The site on this SRPBCC family protein from Proteinivoraceae posed a mixed chemical problem. A binder had to cover aliphatic side chains along a helical stretch and aromatic rings on nearby strands, while also accommodating loops with exposed backbone and charged groups. All structures and binding outcomes here were predicted, and none was measured.

Target sequence: MPFVETDIIIKGDINEIYPIVKDMESYPKFMDSVKSIKVIERGENSTLTQWKTELKGKPFNWVEKDVFYDEDYKITYELTSGDLKKFEGQWTLTENPEGVKVHLTVDFEFGVPMIASLLNPIAKLIIKQNLDSMLTGIKGEVEK

Starting minibinder, 65 residues: DASASSMSEAEREERLRILKEALEALQREEERYEKNGPGDEDGQRELRNIRSNIAFLQYLIASLQ

Co-folded model of the target and the binder:
């Protein structure tokens, strides 16, 4: 399964930054491509959310399950239905001397092997760029 | 990352061409399944996979444009 990872350093206290990363319903306020996120179900340490996004006038919508491991500053996620099935991964926050490192991963899969070998390198570059944009948005929100 | 953000216009156009060709191929496969019917559970699963991959390619194309 192809794997993409990226990170960003955010200045601040991990106990102030993690709640902002966790509060995905607020992402539309500072991420232009995210139009709305609505919690459909709440578990003890999990949520099921409906994401509605738009890129270049095209809608991309999915349902996402997030599981929160708050003591580890960790969130696992998977897209369970909609346009982007087979996306899953995790968020991890760690302290270092320069600030808080926010690490984000995606595992993804094309379901057709012949096409996957040609497309995976292209997909990895594009997905990493999109993850970098999301992390930059969060950094901007925290450091404003 | 820096390499993705520094992609030349020529590289971006080449990547878009590759993605669009793959999309068209999957759309032809989707059309074949819809026209002939997916049949049994294996065919139905393949059609769902094709549709999922079409959506993913559309996402990649929109992101790159």
């Amino acid at each position: 399964m192809p794997f993409v990872e990226t990170d960003i350093i955010i200045k601040g206290d991990i106990n102030e930054i993690y709640p902002i990363v966790k509060d995905m319903e607020s992402y539309p306020k500072f991420m232009d491509s995210v139009k709305s996120i609505k919690v459909i179900e709440r578990g003890e340490n999990s949520t099921l959310t409906q994401w509605k996004t738009e890129l270049k006038g095209k809608p991309f919508n999915w349902v996402e399950k997030d599981v929160f491991y708050d003591e580890d500053y960790k969130i696992t996620y998977e897209l369970t239905s909609g346009d982007l099935k087979k996306f899953e991964g995790q968020w991890t926050l760690t302290e270092n001397p320069e600030g808080v490192k926010v690490h984000l991963t995606v595992d993804f899969e094309f379901g057709v092997p012949m096409i996957a070998s040609l497309l995976n390198p292209i997909a990895k570059l594009i997905i990493k760029q999109n993850l970098d944009s999301m992390l930059t948005g969060i950094k901007g929100e925290v450091e404003k | 990352d820096a390499s993705a953000s520094s992609m030349s216009e020529a590289e971006r156009e080449e990547r878009l061409r590759i993605l669009k060709e793959a999309l068209e191929a999957l759309q032809r496969e989707e059309e074949r399944y819809e026209k002939n019917g997916p049949g049994d559970e294996d065919g139905q699963r393949e059609l769902r996979n094709i549709r999922s991959n079409i959506a993913f390619l559309q996402y990649l194309i929109a992101s790159l444009q």

The binder's first helix lay against target Leu118, Leu119 and Ile122. Its second helix made most of the contacts, reaching from target Phe110 and Gly111 to Leu55, Phe60 and Asn130. Each step was compared with the reference, meaning the best design so far.

Step 1 introduced A22G, and the prediction was much looser binding. Ala22, in the first helix, had rested against target Leu119, whereas glycine only grazed target Ile115. Several second-helix contacts rearranged too. Losing the methyl group probably cost both packing and helix stability, and the starting design remained the reference.

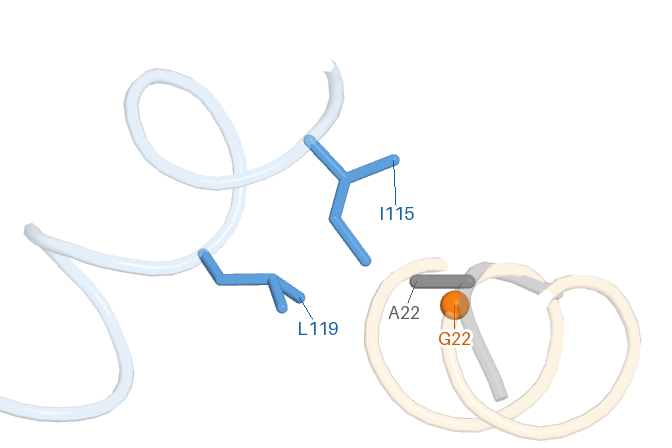
A22G near target Ile115 and Leu119, with the old side chain in gray, the new one in orange and target residues in blue. Here and below, any dashes link polar atoms that lie close in one sampled model; the discussion ignores those that don't recur across predictions.

In step 2, the binder bearing L60M was predicted to engage the target less tightly than the reference. Methionine kept the second-helix leucine's contacts with target Ala123 and Ile126 and added Phe110. However, the pose shifted, and binder Asn53 lost its hydrogen bond to the target Gly111 backbone. The extra reach apparently did not repay that disturbance, so leucine stayed.

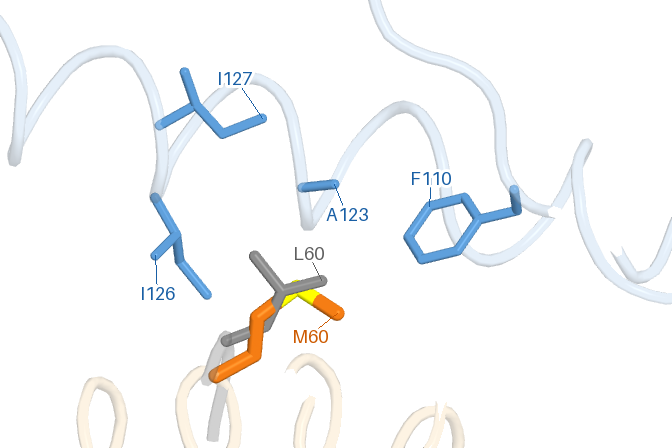
L60M with target Phe110, Ala123, Ile126 and Ile127.

For step 3, the modeled complex suggested that R15K with N53S tightened binding. In the first helix, Lys15 retained arginine's contact with target Ile122 and also reached Leu125. In the second, Ser53 gave up asparagine's packing against target Phe110 but hydrogen-bonded to the backbone of Val112 as well as Gly111. A better polar fit to that loop may have helped, although neither change was isolated. The pair became the reference.

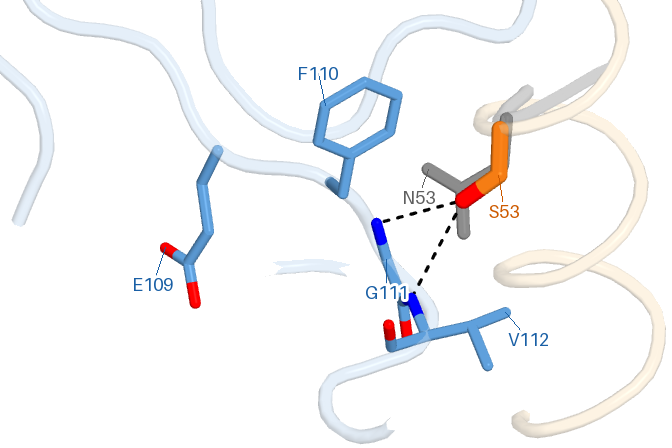
N53S beside target Glu109, Phe110, Gly111 and Val112.

The step 4 variant, M7I with L57K, behaved computationally as a severely compromised binder. Met7, in the binder's N-terminal loop, had touched target Leu125, and second-helix Leu57 had lain against target Phe110 and Leu119. No reliable pose emerged for the variant. Placing a charge against those nonpolar residues was a plausible cause, though M7I could have contributed. Both were dropped.

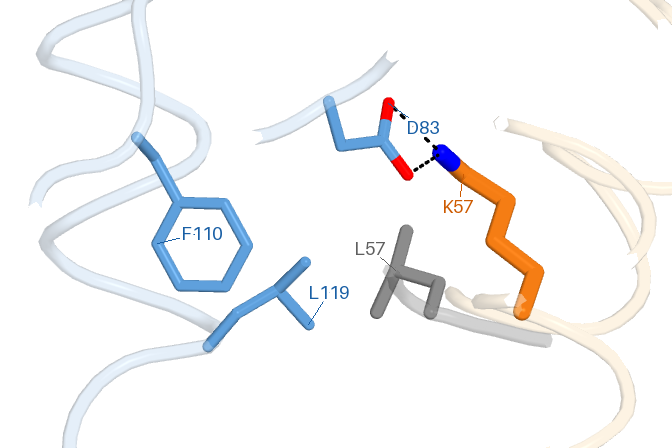
L57K with target Asp83, Phe110 and Leu119.

What L57Y and Q58W did in step 5 was sharply reduce predicted binding. Tyr57 met the same target residues as leucine, Phe110 and Leu119. Trp58 leaned on target Lys58 and Phe60, where glutamine had only brushed the latter. Elsewhere, binder Leu26 left target Ile115 and binder Ser52 left target Asp83, while other contacts formed. The larger rings may have altered how the helices sat, and neither was kept.

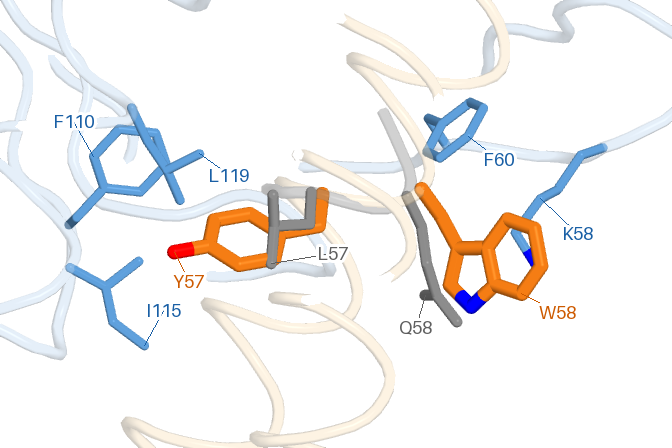
L57Y and Q58W among target Lys58, Phe60, Phe110, Ile115 and Leu119.

As for D1E in step 6, predicted binding was about that of the reference. Neither aspartate nor glutamate at the binder's N-terminus held a steady contact with the target, so the extra methylene presumably had little to act on. Asp1 was retained.

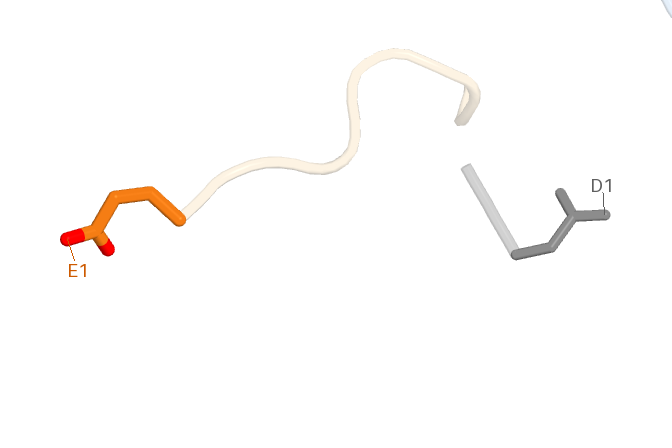
D1E, with the old binder laid onto the new pose and no target residue near enough to draw.

In step 7, the binder bearing N49Y and Q58R was expected to engage the target about as tightly as the reference. On the second helix, Tyr49 still packed against target Gly111 but lacked asparagine's hydrogen bond to its backbone. Arg58, like glutamine, only skimmed target Phe60. Both positions seemed tolerant, and the reference stood.

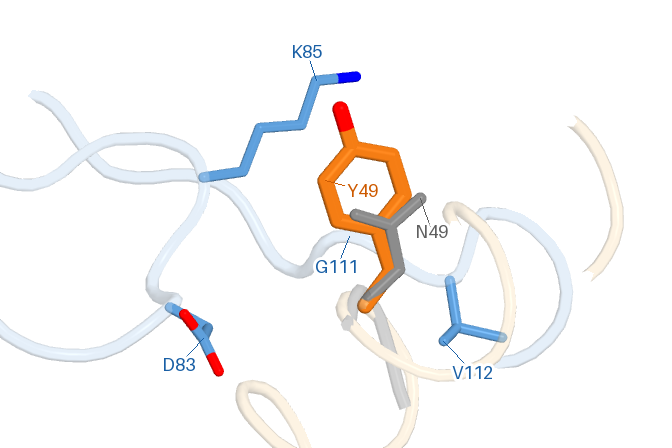
N49Y near target Asp83, Lys85, Gly111 and Val112.

Modeling in step 8 suggested that L19H with L60F greatly loosened binding. Binder Leu19 had contacted target Ile122, and binder Leu60 had contacted Ala123 and Ile126 on the same target helix. The variant could not be placed with confidence and was discarded. A polar imidazole or a bulky phenyl ring might each fit that aliphatic surface poorly, but their effects could not be separated.

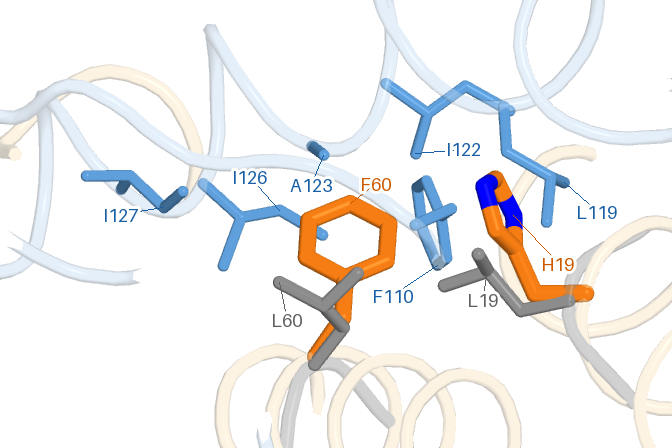
L60F and L19H, with the variant laid onto the earlier design's pose, near target Phe110, Leu119, Ile122, Ala123, Ile126 and Ile127.

The step 9 variant, L19W with L64V, behaved as a far weaker binder in prediction. The two leucines had covered target Ile122 and Ile126, respectively, and no dependable pose showed what replaced those contacts. Tryptophan may have crowded the interface, or the shorter, beta-branched valine may have suited the end of the second helix poorly. Both leucines stayed.

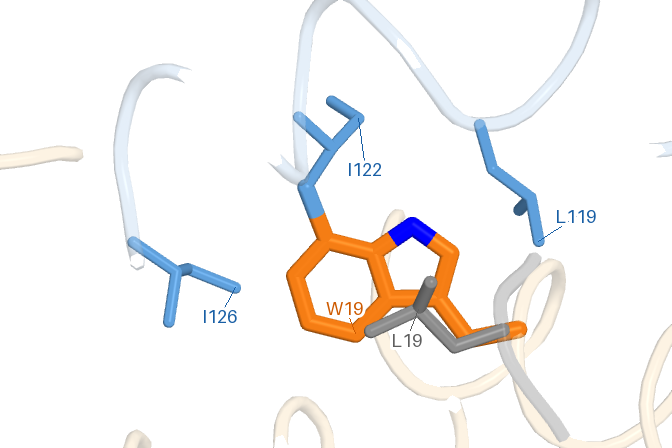
L19W with target Leu119, Ile122 and Ile126.

What I50M and Q58H did in step 10, basically, was leave predicted binding as it was. Binder position 50 barely reached target Val112 with either side chain. His58 made glancing contact with target Lys58 and Phe60, little more than glutamine had. Binder Ser52 gained a hydrogen bond to the target Lys85 backbone without evident benefit, and the changes were not adopted.

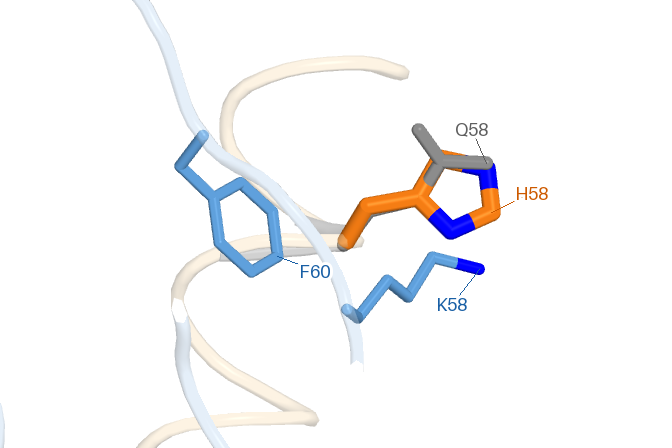
Q58H beside target Lys58 and Phe60.

With S53D in step 11, the binder was predicted to hold the target more tightly. Asp53 preserved serine's hydrogen bonds to the backbone of target Gly111 and Val112, and added packing against both residues and Phe110. A carboxylate is a good acceptor for backbone NH groups, and the larger side chain probably filled the space beside this loop better. This single change was carried into the reference.

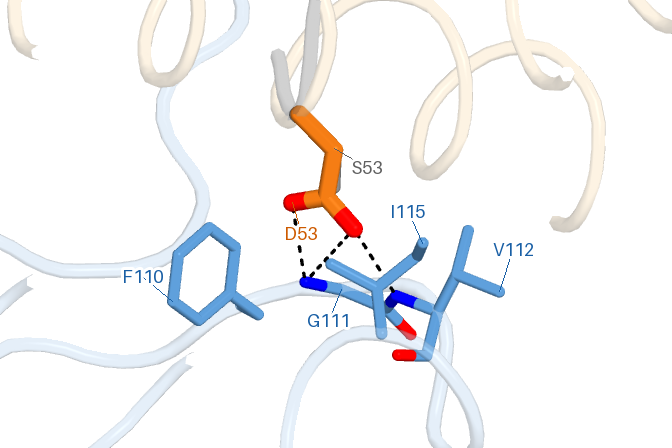
S53D with target Phe110, Gly111, Val112 and Ile115.

In step 12, the binder bearing A55R and L60M was computed to bind about as tightly as the reference. Binder Ala55 had no steady partner, whereas Arg55 formed a salt bridge with target Asp83. Met60 touched target Phe110, Ala123 and Ile126, as leucine by now did, while binder Phe56 and Leu57 lost contact with target Phe108 and Phe110, respectively. The salt bridge may have offset a methionine penalty like that in step 2, but the background differed. Neither change was kept.

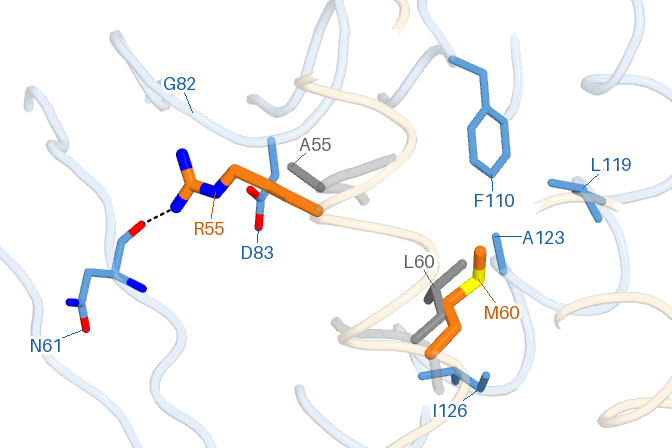
L60M and A55R with target residues including Asp83, Phe110, Ala123 and Ile126.

For step 13, the modeled complex suggested that M7L with I50T tightened binding. The changed side chains explained little: Leu7 touched target Leu125 more lightly than methionine had, and Thr50 only grazed target Val112, as isoleucine had. However, binder Ala4 now packed against target Leu125 and shared a backbone-to-backbone hydrogen bond with it, and binder Ser3 met target Lys128. The pair may have let the N-terminal loop settle onto the target, and it became the reference.

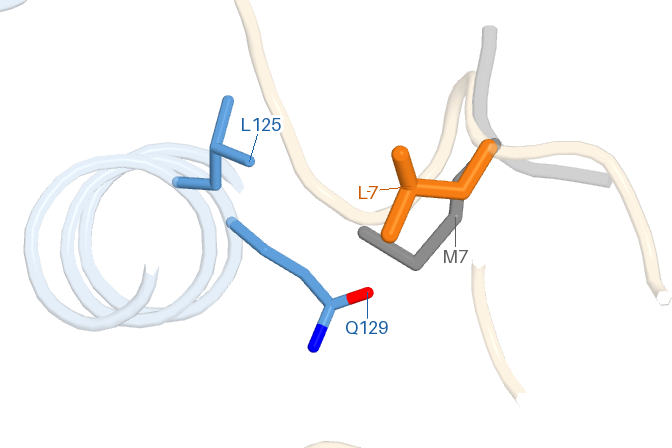
M7L near target Leu125 and Gln129.

The step 14 variant, L57Y with A62M, was modeled as a badly compromised binder. Both residues kept their predecessors' partners, with Tyr57 adding target Ile115 and Met62 adding target Lys58. Binder Ser3 and Ala4, though, lost their hold on target Lys128 and Leu125. Tyr57 had now appeared in two large losses, suggesting excess bulk there, but it had not been tried alone. The variant was set aside.

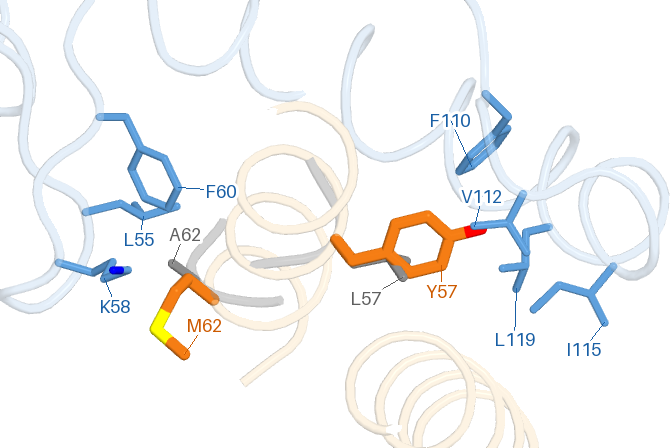
A62M and L57Y with target residues including Leu55, Lys58, Phe60, Phe110, Ile115 and Leu119.

The effect of L19I and A62G in step 15 was to reduce predicted binding. Ile19 maintained leucine's contact with target Ile122. Binder Ala62 had sat against target Leu55 and Phe60, with a backbone hydrogen bond to Lys56, but glycine barely reached that patch. The N-terminal contacts with target Leu125 and Lys128 also disappeared. The missing methyl and a more flexible helix offered one explanation, without clearing Ile19, and both changes were dropped.

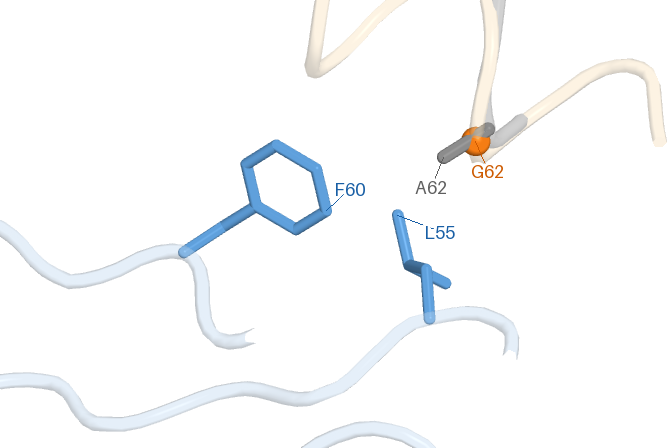
A62G beside target Leu55 and Phe60.

Regarding I18A with L19P in step 16, the prediction was looser binding. Binder Ile18 had covered target Leu118 and Ile122, while alanine only brushed Leu119. Pro19 kept leucine's contact with target Ile122 and added Leu119, but proline lacks the amide hydrogen that a helix normally uses. Lost packing, helix strain and reduced N-terminal contact could all have contributed. The reference was unchanged.

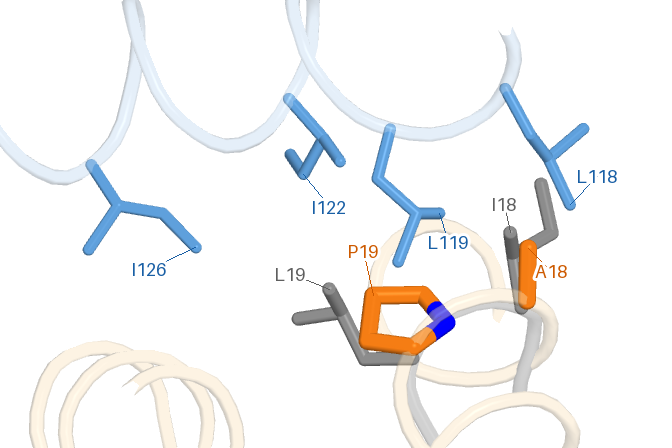
L19P and I18A with target Leu118, Leu119, Ile122 and Ile126.

In step 17, the binder bearing A62E and S63V was predicted to engage the target about as tightly as the reference. Glu62 still packed against target Leu55 and Phe60 and added Lys58, but lost the backbone hydrogen bond to Lys56. Val63 traded serine's hydrogen bond to target Asn130 for contact with Ile126, keeping its backbone bond to Gln129. New packing may have balanced the lost bonds. The pair was not carried forward.

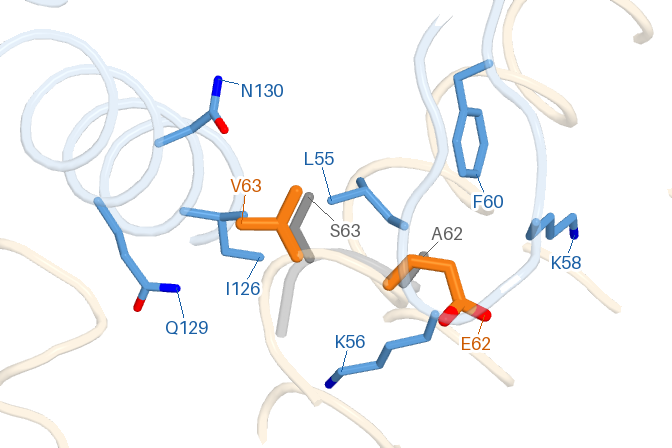
A62E and S63V among target Leu55, Lys56, Lys58, Phe60, Ile126, Gln129 and Asn130.

For step 18, the model suggested that D1E with Y59D greatly loosened binding. Binder Tyr59 had packed against target Leu55, Phe60 and Leu84 and hydrogen-bonded to Asn130, and aspartate kept only the Phe60 contact. Glu1 lost a faint contact with target Lys128, and binder Ser3 and Ala4 came away from target Lys128 and Leu125. Since D1E alone had been neutral on an earlier reference, replacing the ring with a charge was the likelier cause. Neither change was retained.

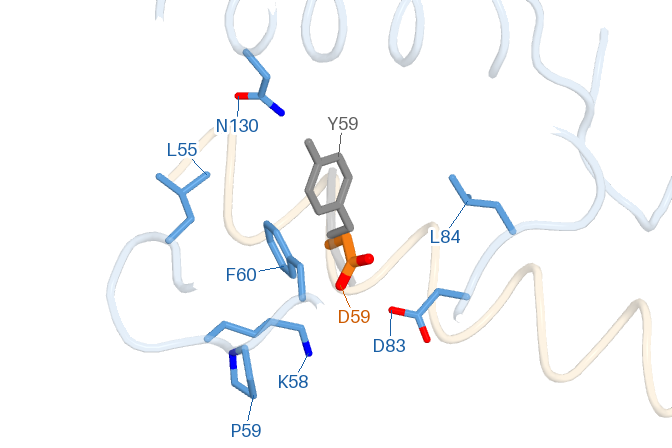
Y59D with target residues including Leu55, Phe60, Leu84 and Asn130.

The best design overall came from step 13. It carried M7L, R15K, I50T and N53D, the last reached by way of serine, and was predicted to bind far better than the start, with a confidently modeled interface.

Final sequence: DASASSLSEAEREEKLRILKEALEALQREEERYEKNGPGDEDGQRELRNTRSDIAFLQYLIASLQ

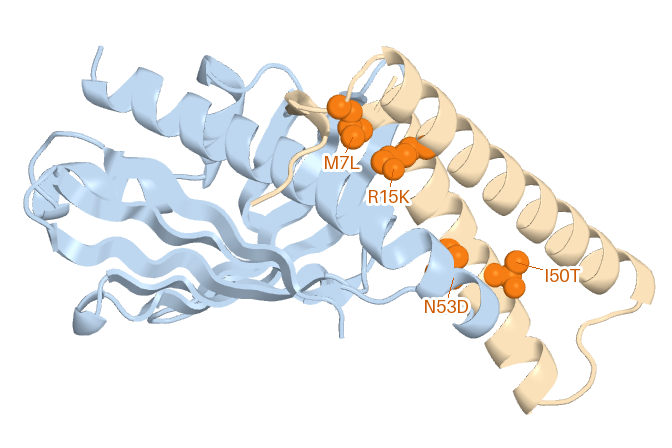
The whole final complex, with the target in pale blue, the binder in pale orange and side chains that differ from the start as orange spheres.

The predictions favored a closely fitted nonpolar face with polar contacts at its edges. On the binder's first helix, Ile18, Leu19 and the small Ala22 covered target Leu118, Leu119 and Ile122. On the second, leucines at 57, 60 and 64 continued that surface, Tyr59 supplied a ring and a hydrogen bond, and Phe56, never varied, met target Phe87, Phe108, Phe110 and Ile127. The clearest gain came from aspartate at binder position 53, facing the backbone of target Gly111 and Val112. Binder Lys15, Leu7 and Thr50 were favored only as parts of paired changes, the latter two alongside closer N-terminal contact with target Leu125.

Binder positions 1, 49, 50 and 58 accepted some variety, as did 62 and 63 when changed together. The predictions disfavored glycine at 22 and, on its own, methionine at 60. With less certainty, because the changes came in pairs, they also argued against a charge at 57 or 59, large rings at 19, 57 or 60, a shortened side chain at 18, and proline or glycine elsewhere in the contacting helices. Longer side chains that touched more of the target did not reliably improve predicted binding.